# Fitting an antibody to a proline-rich, aromatic patch on a MIP18 family-like domain

## The site and its chemical problem

Greasy side chains, rigid prolines and exposed aromatic rings lie side by side on this patch, with lysines at its edges. A binder must cover the greasy part with side chains of the right shape, and also satisfy the polar backbone groups that the loops leave open. The target is a MIP18 family-like domain-containing protein from Bacteroidota, and the sequence shown may be one domain of it. The binder is an antibody Fv with a heavy chain (HC) and a light chain (LC).

Everything below, structures and outcomes alike, is computed; nothing has been measured.

Target: MNTIFDLAQRITKVEHPYIKNSLTNLGIVTDIDLEDDLVQLEFVWPFPNIPIREELIASIENVVNDLGFKLSFTERIMTPQEKNEFLVLEKSGWKGKPKA

Starting binder: VH: QVQLVQSGAEVKKPGSSVKVSCKASGGSISDFSIGWVRQAPGQGLEWVGSVFPKFGSTNYARKFQGRVTITADKSSNIAYMELTSLRFEDTAVYYCARDDLERREGIIFLWAAAMDVWGQGTTVTVSS VL: QSALTQPPSASGSPGQSVTISCTGTYNDIGLYNSVSWYQQHAGKVPKLMIFEVNKRLSGVPDRFSGSKSGNTASLTVSGLQAEDEADYYCSSYDLDESRLVFGGGTKLTVL

The two are predicted to dock like this:
Amino acid sequence: MNTIFDLAQRITKVEHPYIKNSLTNLGIVTDIDLEDDLVQLEFVWPFPNIPIREELIASIENVVNDLGFKLSFTERIMTPQEKNEFLVLEKSGWKGKPKA
Amino acid sequence: QVQLVQSGAEVKKPGSSVKVSCKASGGSISDFSIGWVRQAPGQGLEWVGSVFPKFGSTNYARKFQGRVTITADKSSNIAYMELTSLRFEDTAVYYCARDDLERREGIIFLWAAAMDVWGQGTTVTVSS
Amino acid sequence: QSALTQPPSASGSPGQSVTISCTGTYNDIGLYNSVSWYQQHAGKVPKLMIFEVNKRLSGVPDRFSGSKSGNTASLTVSGLQAEDEADYYCSSYDLDESRLVFGGGTKLTVL
């Protein structure tokens, strides 16, 4: 039986593929909770219809499934304040194109 | 260097469909997004939609939602735009164009925000 | 149906400077730097000139420059030449709709 502590540690370490920061620090993943074998959380998108939505969801779902849990989530769009904070973090952590 | 070559002109009746192809050479369509822009005679540029082949994601202008389908075949390096239920006002030149991922400075720009390579255009005429 | 407003025309004499405006909202121009400018000569395909507000594509003369202030982006053509006579379109990413939008276009005439 995995603890909520192990779950939270694994989820909070999932990084964005294009930004040097975690999905939780970016504010994209929040409100993580465990009820029985069901992990519940919220995806908060910086804008509608982002092109990598499925990739980001999969990165969390893979971690949750590897720990033997099921994922349930809700989705919303960032408020203007959340969006501004996200854009600052994106700019400072943008990975850009790798050298050669 | 990347080049985009589109299929030939089409004359269609109202209510029918058209499928325009856009073949890339000199680079893989998995490395960029493909946008579709049309221009009616004497009019300005109008975005129709885009596809991001690497992710399989599409994005359509509200005006075309429900009657446009944009796809990409990564193995053949061809993108397609299909427009259904054609109307007289769909008469236009349809362009495909790429936005190179290497110019991106943020996640928001993953959709085609700067189209640096354009196909030659495909004239679609809707006439009875 | 354009979300970005451009003047329908602009003009100048050879050697003058002309500025074309592109006005939108906070979410399509003001918040971040996604404005592009395209030149289209009659009968030709559009050509990208400026991207990310003020970045010039390689091969574009330095007399073309871009800027923005608030919710208005501007393309300035200095040292105007006859070959600059064309239609000019701005575009930006509309964050509210998560979609690309174009301005209505500006016909630049060299007198």
């Amino acid at each position: 039986m995995n603890t909520i502590f192990d779950l939270a540690q694994r989820i909070t370490k999932v990084e964005h593929p294009y930004i040097k920061n975690s999905l939780t620090n970016l504010g994209i993943v929040t409100d993580i909770d465990l009820e029985d074998d069901l992990v519940q959380l919220e995806f908060v998108w910086p804008f509608p219809n982002i092109p990598i939505r499925e990739e980001l969801i999969a990165s969390i779902e893979n971690v949750v499934n590897d720990l033997g849990f099921k994922l349930s989530f809700t989705e919303r769009i960032m408020t203007p304040q959340e969006k501004n904070e996200f854009l600052v973090l994106e700019k400072s952590g943008w990975k850009g194109k790798p050298k050669a | 260097q990347v080049q985009l070559v589109q299929s030939g002109a089409e004359v269609k009746k109202p209510g029918s469909s058209v499928k325009v192809s856009c073949k890339a050479s000199g680079g893989s369509i998995s490395d960029f997004s493909i946008g579709w822009v049309r221009q009616a005679p004497g009019q300005g540029l109008e975005w129709v939609g885009s596809v991001f082949p690497k992710f399989g994601s599409t994005n359509y202008a509200r005006k075309f939602q429900g009657r446009v389908t944009i796809t990409a075949d990564k193995s053949s390096n061809i993108a397609y735009m299909e427009l259904t239920s054609l109307r007289f006002e769909d008469t236009a030149v349809y362009y495909c164009a790429r936005d190179d991922l290497e110019r991106r400075e943020g996640i928001i720009f993953l959709w085609a925000a700067a189209m640096d390579v354009w196909g030659q255009g495909t004239t679609v005429t809707v006439s009875s | 149906q354009s979300a970005l407003t451009q003047p329908p025309s602009a003009s100048g004499s050879p050697g003058q400077s002309v500025t074309i405006s592109c006005t939108g909202t906070y979410n399509d121009i003001g918040l971040y730097n996604s404005v592009s400018w395209y030149q289209q000569h009659a009968g030709k395909v559009p050509k990208l000139m400026i991207f990310e507000v003020n970045k010039r594509l390689s091969g574009v003369p330095d007399r073309f420059s871009g800027s923005k202030s608030g919710n208005t982006a501007s393309l300035t053509v200095s040292g105007l030449q006859a070959e600059d006579e064309a239609d000019y379109y701005c575009s930006s990413y509309d964050l509210d709709e998560s979609r690309l939008v174009f301005g209505g276009g500006t016909k630049l005439t060299v007198l």

Residues are counted sequentially along each chain, not by an antibody numbering scheme. Each mutant is compared with the incumbent, the best design so far.

## CDR-H2 beside Y18

The first mutant carries two changes, HC F55->P in CDR-H2 and HC I108->P in CDR-H3. In the starting binder, F55 packs against target Y18 and I52, while I108 packs against target F47. The double mutant is a poorer predicted binder, and the starting design remains the incumbent. Neither proline is placed confidently, so its contacts cannot be read. Proline's rigidity may disturb one or both loops, but the pair cannot be separated.

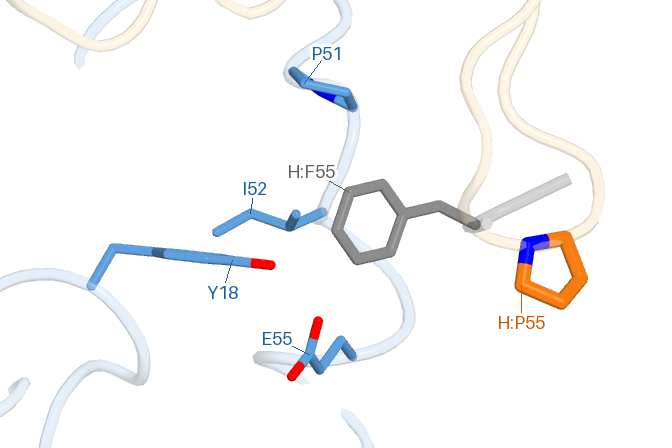
HC F55->P near target Y18, P51, I52 and E55, laid onto the earlier pose; old side chain gray, new one orange, target residues blue. Only one of the repeated predictions is pictured each time, with dashes for its possible hydrogen bonds; the description keeps to bonds found in a majority of the models.

The next change is HC F55->G alone, at the same contact with target Y18 and I52. It is predicted to stabilize the complex and becomes the incumbent. G55 itself has no lasting contact with the target. Elsewhere, HC L110 now packs on Y18, HC D31 gains a backbone hydrogen bond to K97, and LC Y32 one to E90, while HC E102 no longer packs on K97. Removing the bulky ring may make room for L110 to reach Y18.

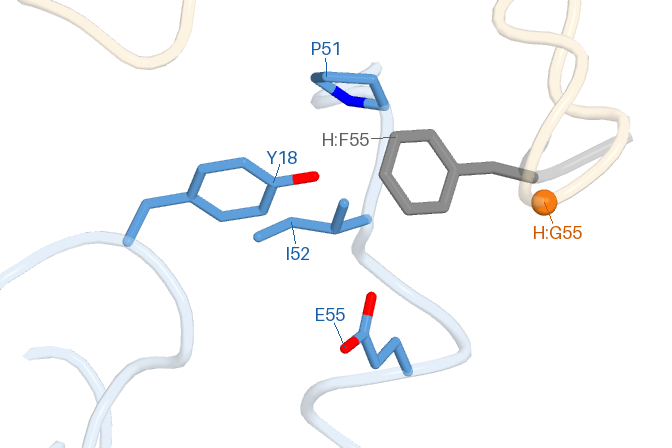
HC F55->G near target Y18, P51, I52 and E55.

## CDR-H3 over the greasy center

HC L110->I changes a residue that packs on target Y18 and P51. The model predicts a large loss, so leucine stays. The isoleucine has no confident placement. The two side chains are equally greasy but branch at different points, which suggests that shape matters here.

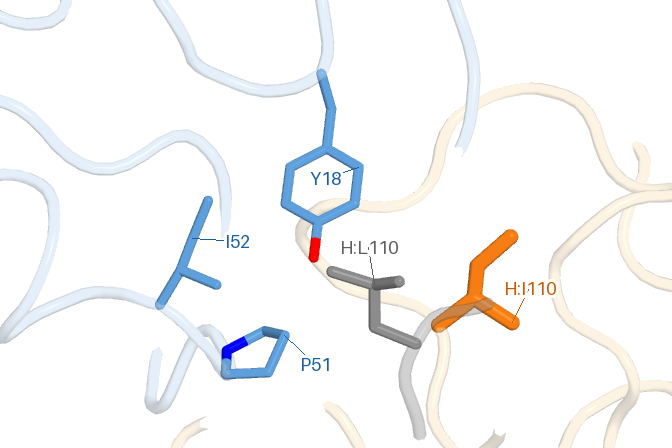
HC L110->I near target Y18, P51 and I52, laid onto the earlier pose.

Three CDR-H3 changes come together next: HC G106->F, I107->V and L110->Y. G106 lies lightly against target E90 and W94; I107 packs on I50 and W94 and makes a backbone hydrogen bond to E90; L110 covers Y18 and P51. The mutant is predicted to bind worse, and the incumbent stands. None of the new residues is confidently positioned. Two much larger side chains may crowd the loop, though the share of each change is unknown.

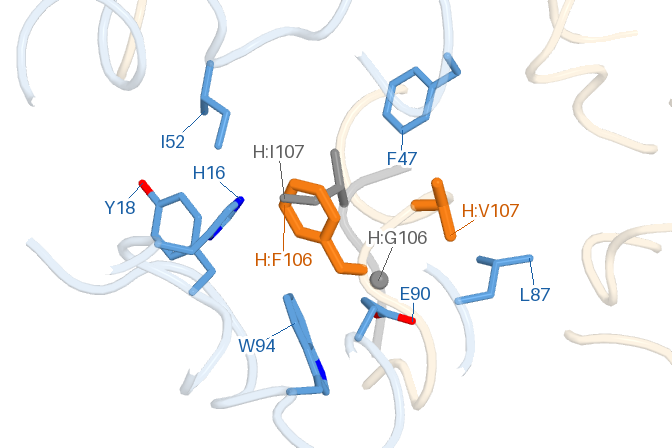
HC G106->F and I107->V near target H16, Y18, F47, I52, L87, E90 and W94.

Another triple mutant combines HC F52->Y, HC N59->S and LC S98->I. F52 packs on target P51 and I52, N59 hydrogen-bonds to N49, and the side chain of S98 hydrogen-bonds to the backbone of P48. Together the changes are predicted to destabilize the complex strongly, and they are dropped. The new contacts are unresolved. Isoleucine cannot replace the serine's hydrogen bond, which may be part of the cost.

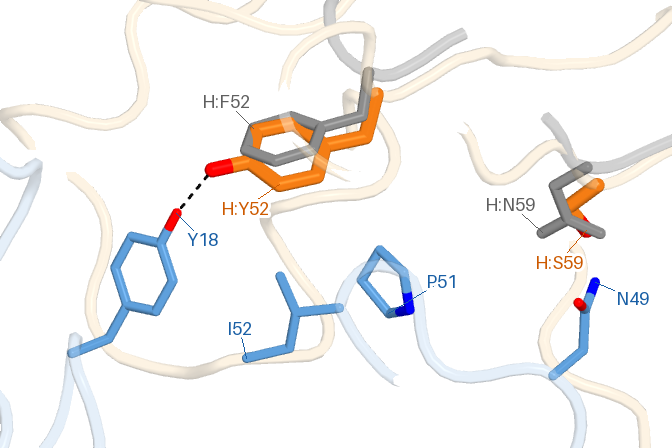
HC F52->Y and N59->S near target Y18, N49, P51 and I52.

HC E102->S and HC I107->M are then made together. E102 only grazes target K97, while I107 holds I50, W94 and the backbone bond to E90. This pair is a better predicted binder and is carried forward. M107 keeps the E90 bond and packs on H16, F47, I50, I52, F86 and W94; S102 makes no lasting contact. Methionine's longer, flexible side chain probably reaches more of the greasy surface, but the serine's effect is not isolated.

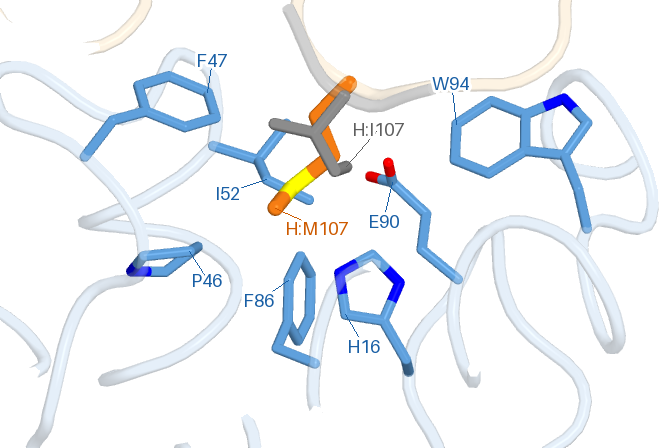
HC I107->M near target H16, P46, F47, I52, F86, E90 and W94.

## The CDR-H3 flank near W94 and K97

HC R103->L replaces a residue with no steady target contact. Even so, the mutant is predicted to bind far worse, and arginine is kept. L103 does not touch the target steadily either, and the only listed loss is LC L31 packing on L87. The contacts do not explain so large an effect.

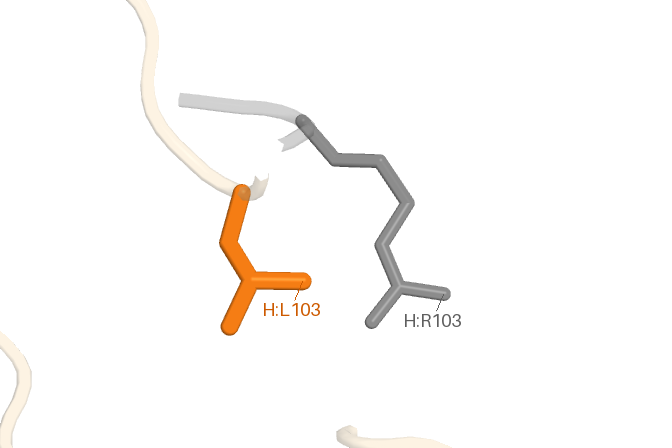
HC R103->L, with no target residue close enough to be drawn.

At HC L101->P, the old leucine packs on target K97. The change brings a large predicted loss and is not kept. P101 has no confident placement. Because proline restricts the backbone, it may spoil the loop's shape.

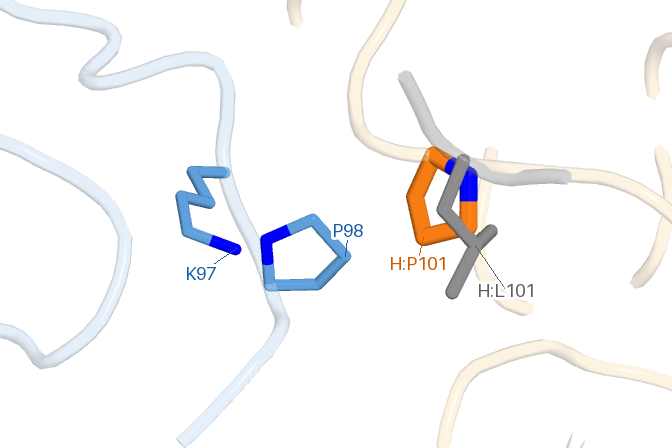
HC L101->P near target K97 and P98.

HC R103->L returns, now paired with HC E105->I. R103 still has no steady contact, and E105 packs on target W94. The pair is a poorer predicted binder than the incumbent, which is retained. Yet the contacts look richer: I105 packs on K91 as well as W94, HC D100 forms a salt bridge with K97, and HC M107 adds P46. They do not account for the loss.

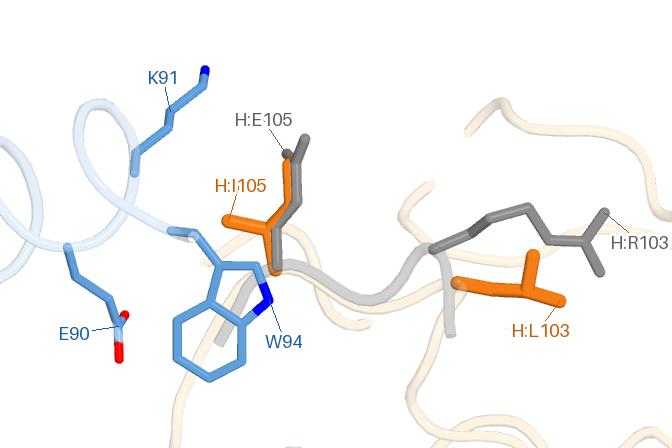
HC E105->I and R103->L near target E90, K91 and W94.

## The light chain, CDR-H2 and the loop at P48 to I52

LC N33->I and LC S98->K are changed together. N33 brushes target K91, and S98 both packs on P48 and hydrogen-bonds to its backbone. The complex is predicted to be much less stable, so both old residues remain. Neither replacement has a confident position. Lysine's long, charged side chain may suit S98's small niche poorly, but N33->I could be equally to blame.

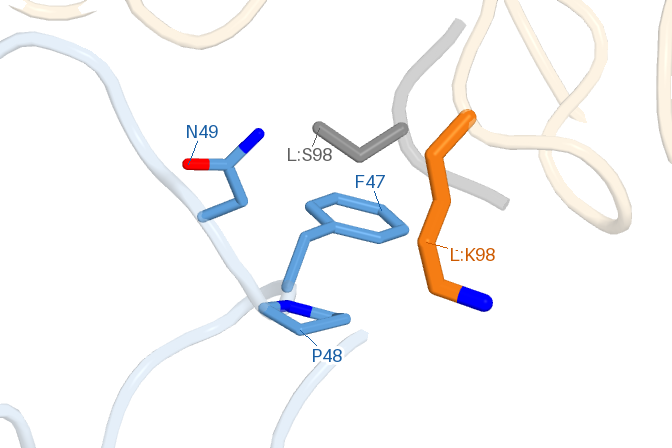
LC S98->K near target F47, P48 and N49.

HC F52->L acts on a phenylalanine that packs on target I52. By itself, the change is a much poorer predicted binder, and F52 stays for now. L52 makes only slight contact with P51, and HC W111 stops packing on N49. In this setting, the smaller, non-aromatic side chain may leave the surface less well covered.

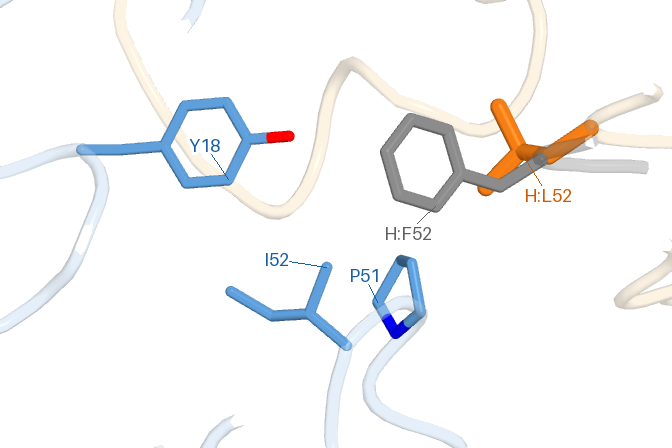
HC F52->L near target Y18, P51 and I52.

HC E105->I is now made alone, where glutamate packs on target W94. The predicted loss is large, and the incumbent is unchanged. I105 packs on W94 just as its predecessor did, so the contacts offer no explanation.

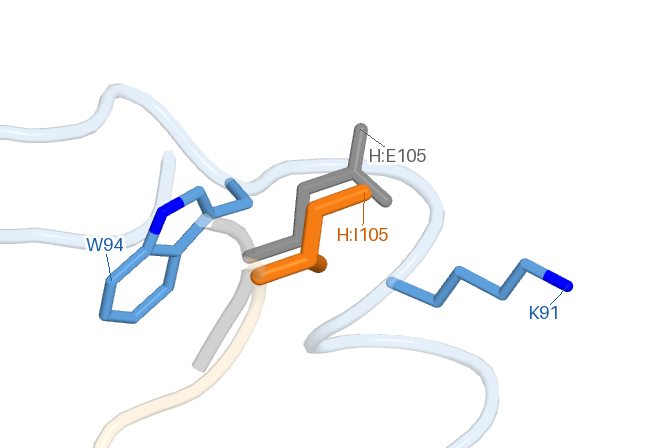
HC E105->I near target K91 and W94.

HC D31->E and HC L110->I form the next pair. D31 makes a backbone hydrogen bond to target K97, and L110 packs on Y18 and P51. The mutant is predicted to bind far worse and is set aside. The pose shifts: E31 loses steady contact, I110 merely skims P51, and HC M107 gives up H16 and F47, although HC F109 gains F47. Isoleucine again seems to fit poorly at 110, but D31->E may contribute.

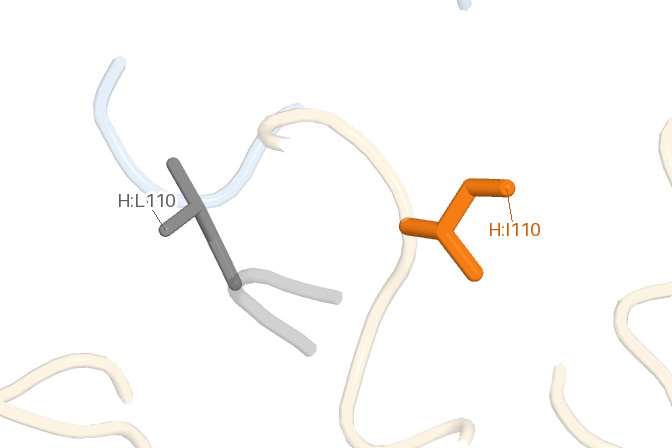
HC L110->I, with the old binder laid onto the new pose and no target residue close enough to be drawn.

## Light-chain position 95 and its neighbors

LC L95->Y replaces a leucine that packs on target F47. This single change is a predicted gain, and tyrosine enters the incumbent. Y95 packs on P46, F47, K83 and L87. HC M107 picks up P46 but loses H16, F86 and W94, while HC L110 adds I52. The larger aromatic side chain probably covers more of the patch.

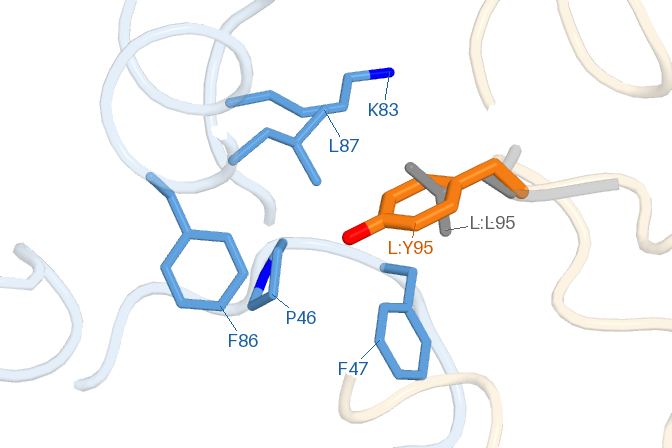
LC L95->Y near target P46, F47, K83, F86 and L87.

With tyrosine in place, three changes arrive together: HC F52->L, HC E105->I and LC Y95->F. F52 packs on target I52, E105 on W94, and Y95 on P46, F47, K83 and L87. The combination is a better predicted binder and replaces the incumbent. The pose shifts. L52 lightly meets Y18 and I52, I105 packs on K91 and W94, and F95 makes a backbone hydrogen bond to N49. HC K54 now packs on Y18, and HC S57 hydrogen-bonds to E55 instead of the P51 backbone. The new pose may accommodate changes that the old one did not, but no single change can be credited.

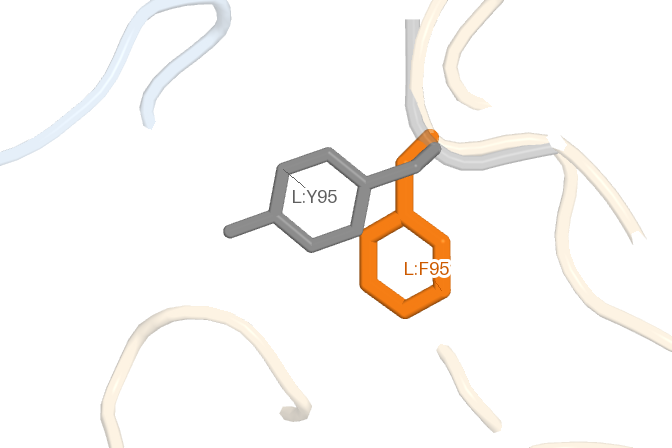
LC Y95->F, with the old binder laid onto the new pose and no target residue close enough to be drawn.

## Small residues and anchors in the shifted pose

HC S57->A, S102->Y and G106->A come as a set. S57 hydrogen-bonds to target E55, S102 packs on G96, and G106 sits lightly by E90 and W94. Together they are predicted to destabilize the complex by a wide margin, and all three are rejected. Their contacts cannot be read with confidence. Alanine cannot make the serine's side-chain hydrogen bond, a plausible part of the loss.

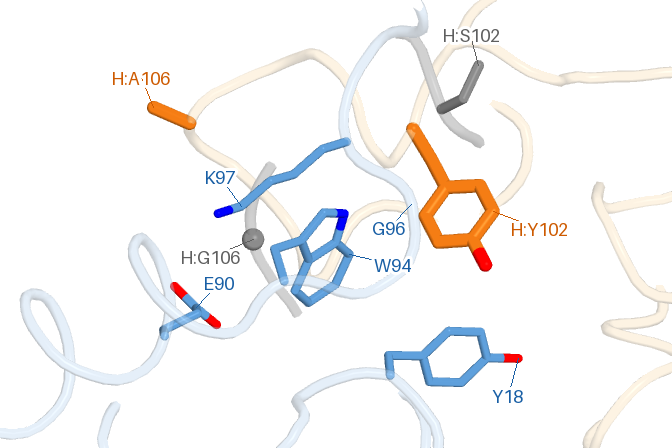
HC S102->Y and G106->A near target Y18, E90, W94, G96 and K97, laid onto the earlier pose.

HC L101->P returns with HC R103->L. L101 lightly touches target Y18, W94 and G96; R103 has no steady contact. The predicted loss is again large, and both old residues are retained. P101 keeps only a slight touch on W94, and L103 gains nothing. As the pose shifts, K54 leaves Y18, S57 loses E55 and L110 loses I52. Proline's rigidity may again distort the loop.

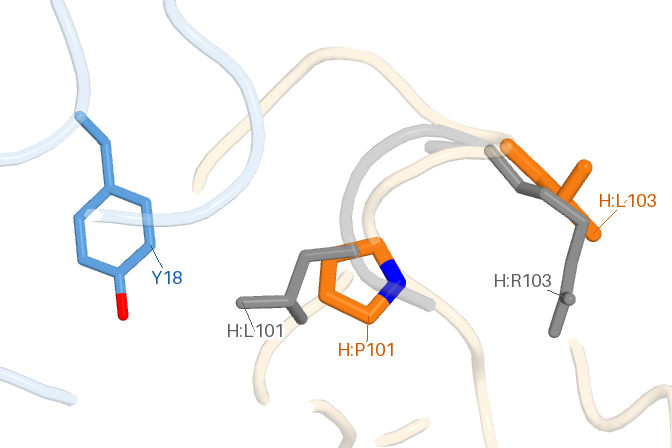
HC L101->P and R103->L near target Y18.

The last mutant joins HC R104->Q and HC I108->F. R104 makes a backbone hydrogen bond to target W94, and I108 packs on F47. It is predicted to bind much worse, leaving the incumbent in place. Q104 only skims W94, while F108 still packs on F47. The pose moves, costing K54 its contact with Y18, S57 its bond to E55 and L110 its packing on I52. Losing the W94 bond may matter, but the larger F108 is not ruled out.

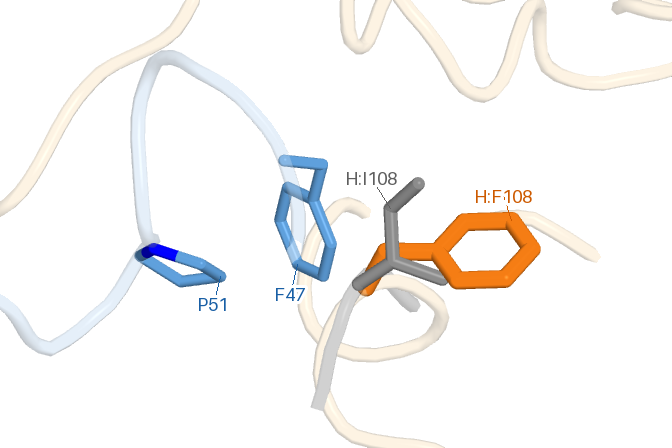
HC I108->F near target F47 and P51.

The best design is therefore the one that gained HC F52->L, HC E105->I and LC Y95->F. It also carries HC F55->G, E102->S and I107->M, and is a far better predicted binder than the start.

Final binder: VH: QVQLVQSGAEVKKPGSSVKVSCKASGGSISDFSIGWVRQAPGQGLEWVGSVLPKGGSTNYARKFQGRVTITADKSSNIAYMELTSLRFEDTAVYYCARDDLSRRIGMIFLWAAAMDVWGQGTTVTVSS VL: QSALTQPPSASGSPGQSVTISCTGTYNDIGLYNSVSWYQQHAGKVPKLMIFEVNKRLSGVPDRFSGSKSGNTASLTVSGLQAEDEADYYCSSYDFDESRLVFGGGTKLTVL

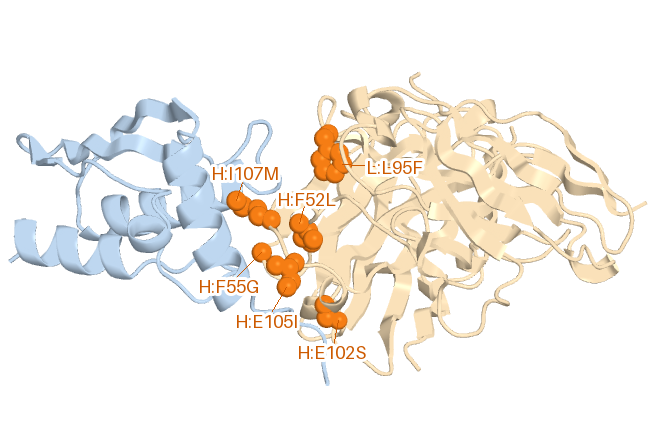
The whole final complex, with the target pale blue, the binder pale orange and the side chains that differ from the start as orange spheres.

## What this target wants from a binder

The predictions favor a CDR-H3 that fills the greasy center. At HC 107, a long, flexible methionine covers H16, P46, F47, I50 and I52 while its backbone bonds to E90, though it arrived together with E102->S. HC 110 favors leucine: isoleucine loses heavily even alone, and tyrosine fails in a group. Nearby, I108 packs on F47, R104 makes a backbone bond to W94, and W111 packs on P51; replacements at 104 and 108 were modelled only in combinations.

CDR-H2 appears to need little bulk at 55, where glycine alone gives a gain. Serine at 57 can bond to E55, and K54 can pack on Y18. On the light chain, an aromatic residue at 95 is favored: tyrosine beats leucine on its own, while phenylalanine is supported only as part of a group.

Context matters at HC 52 and 105. Leucine and isoleucine there are costly alone in the earlier pose, yet belong to the best combination.

The predictions advise against proline at HC 101 and against losing arginine at HC 103, even though that arginine has no steady contact. Bulk at HC 106 and LC 98 is also suspect, but only from grouped changes.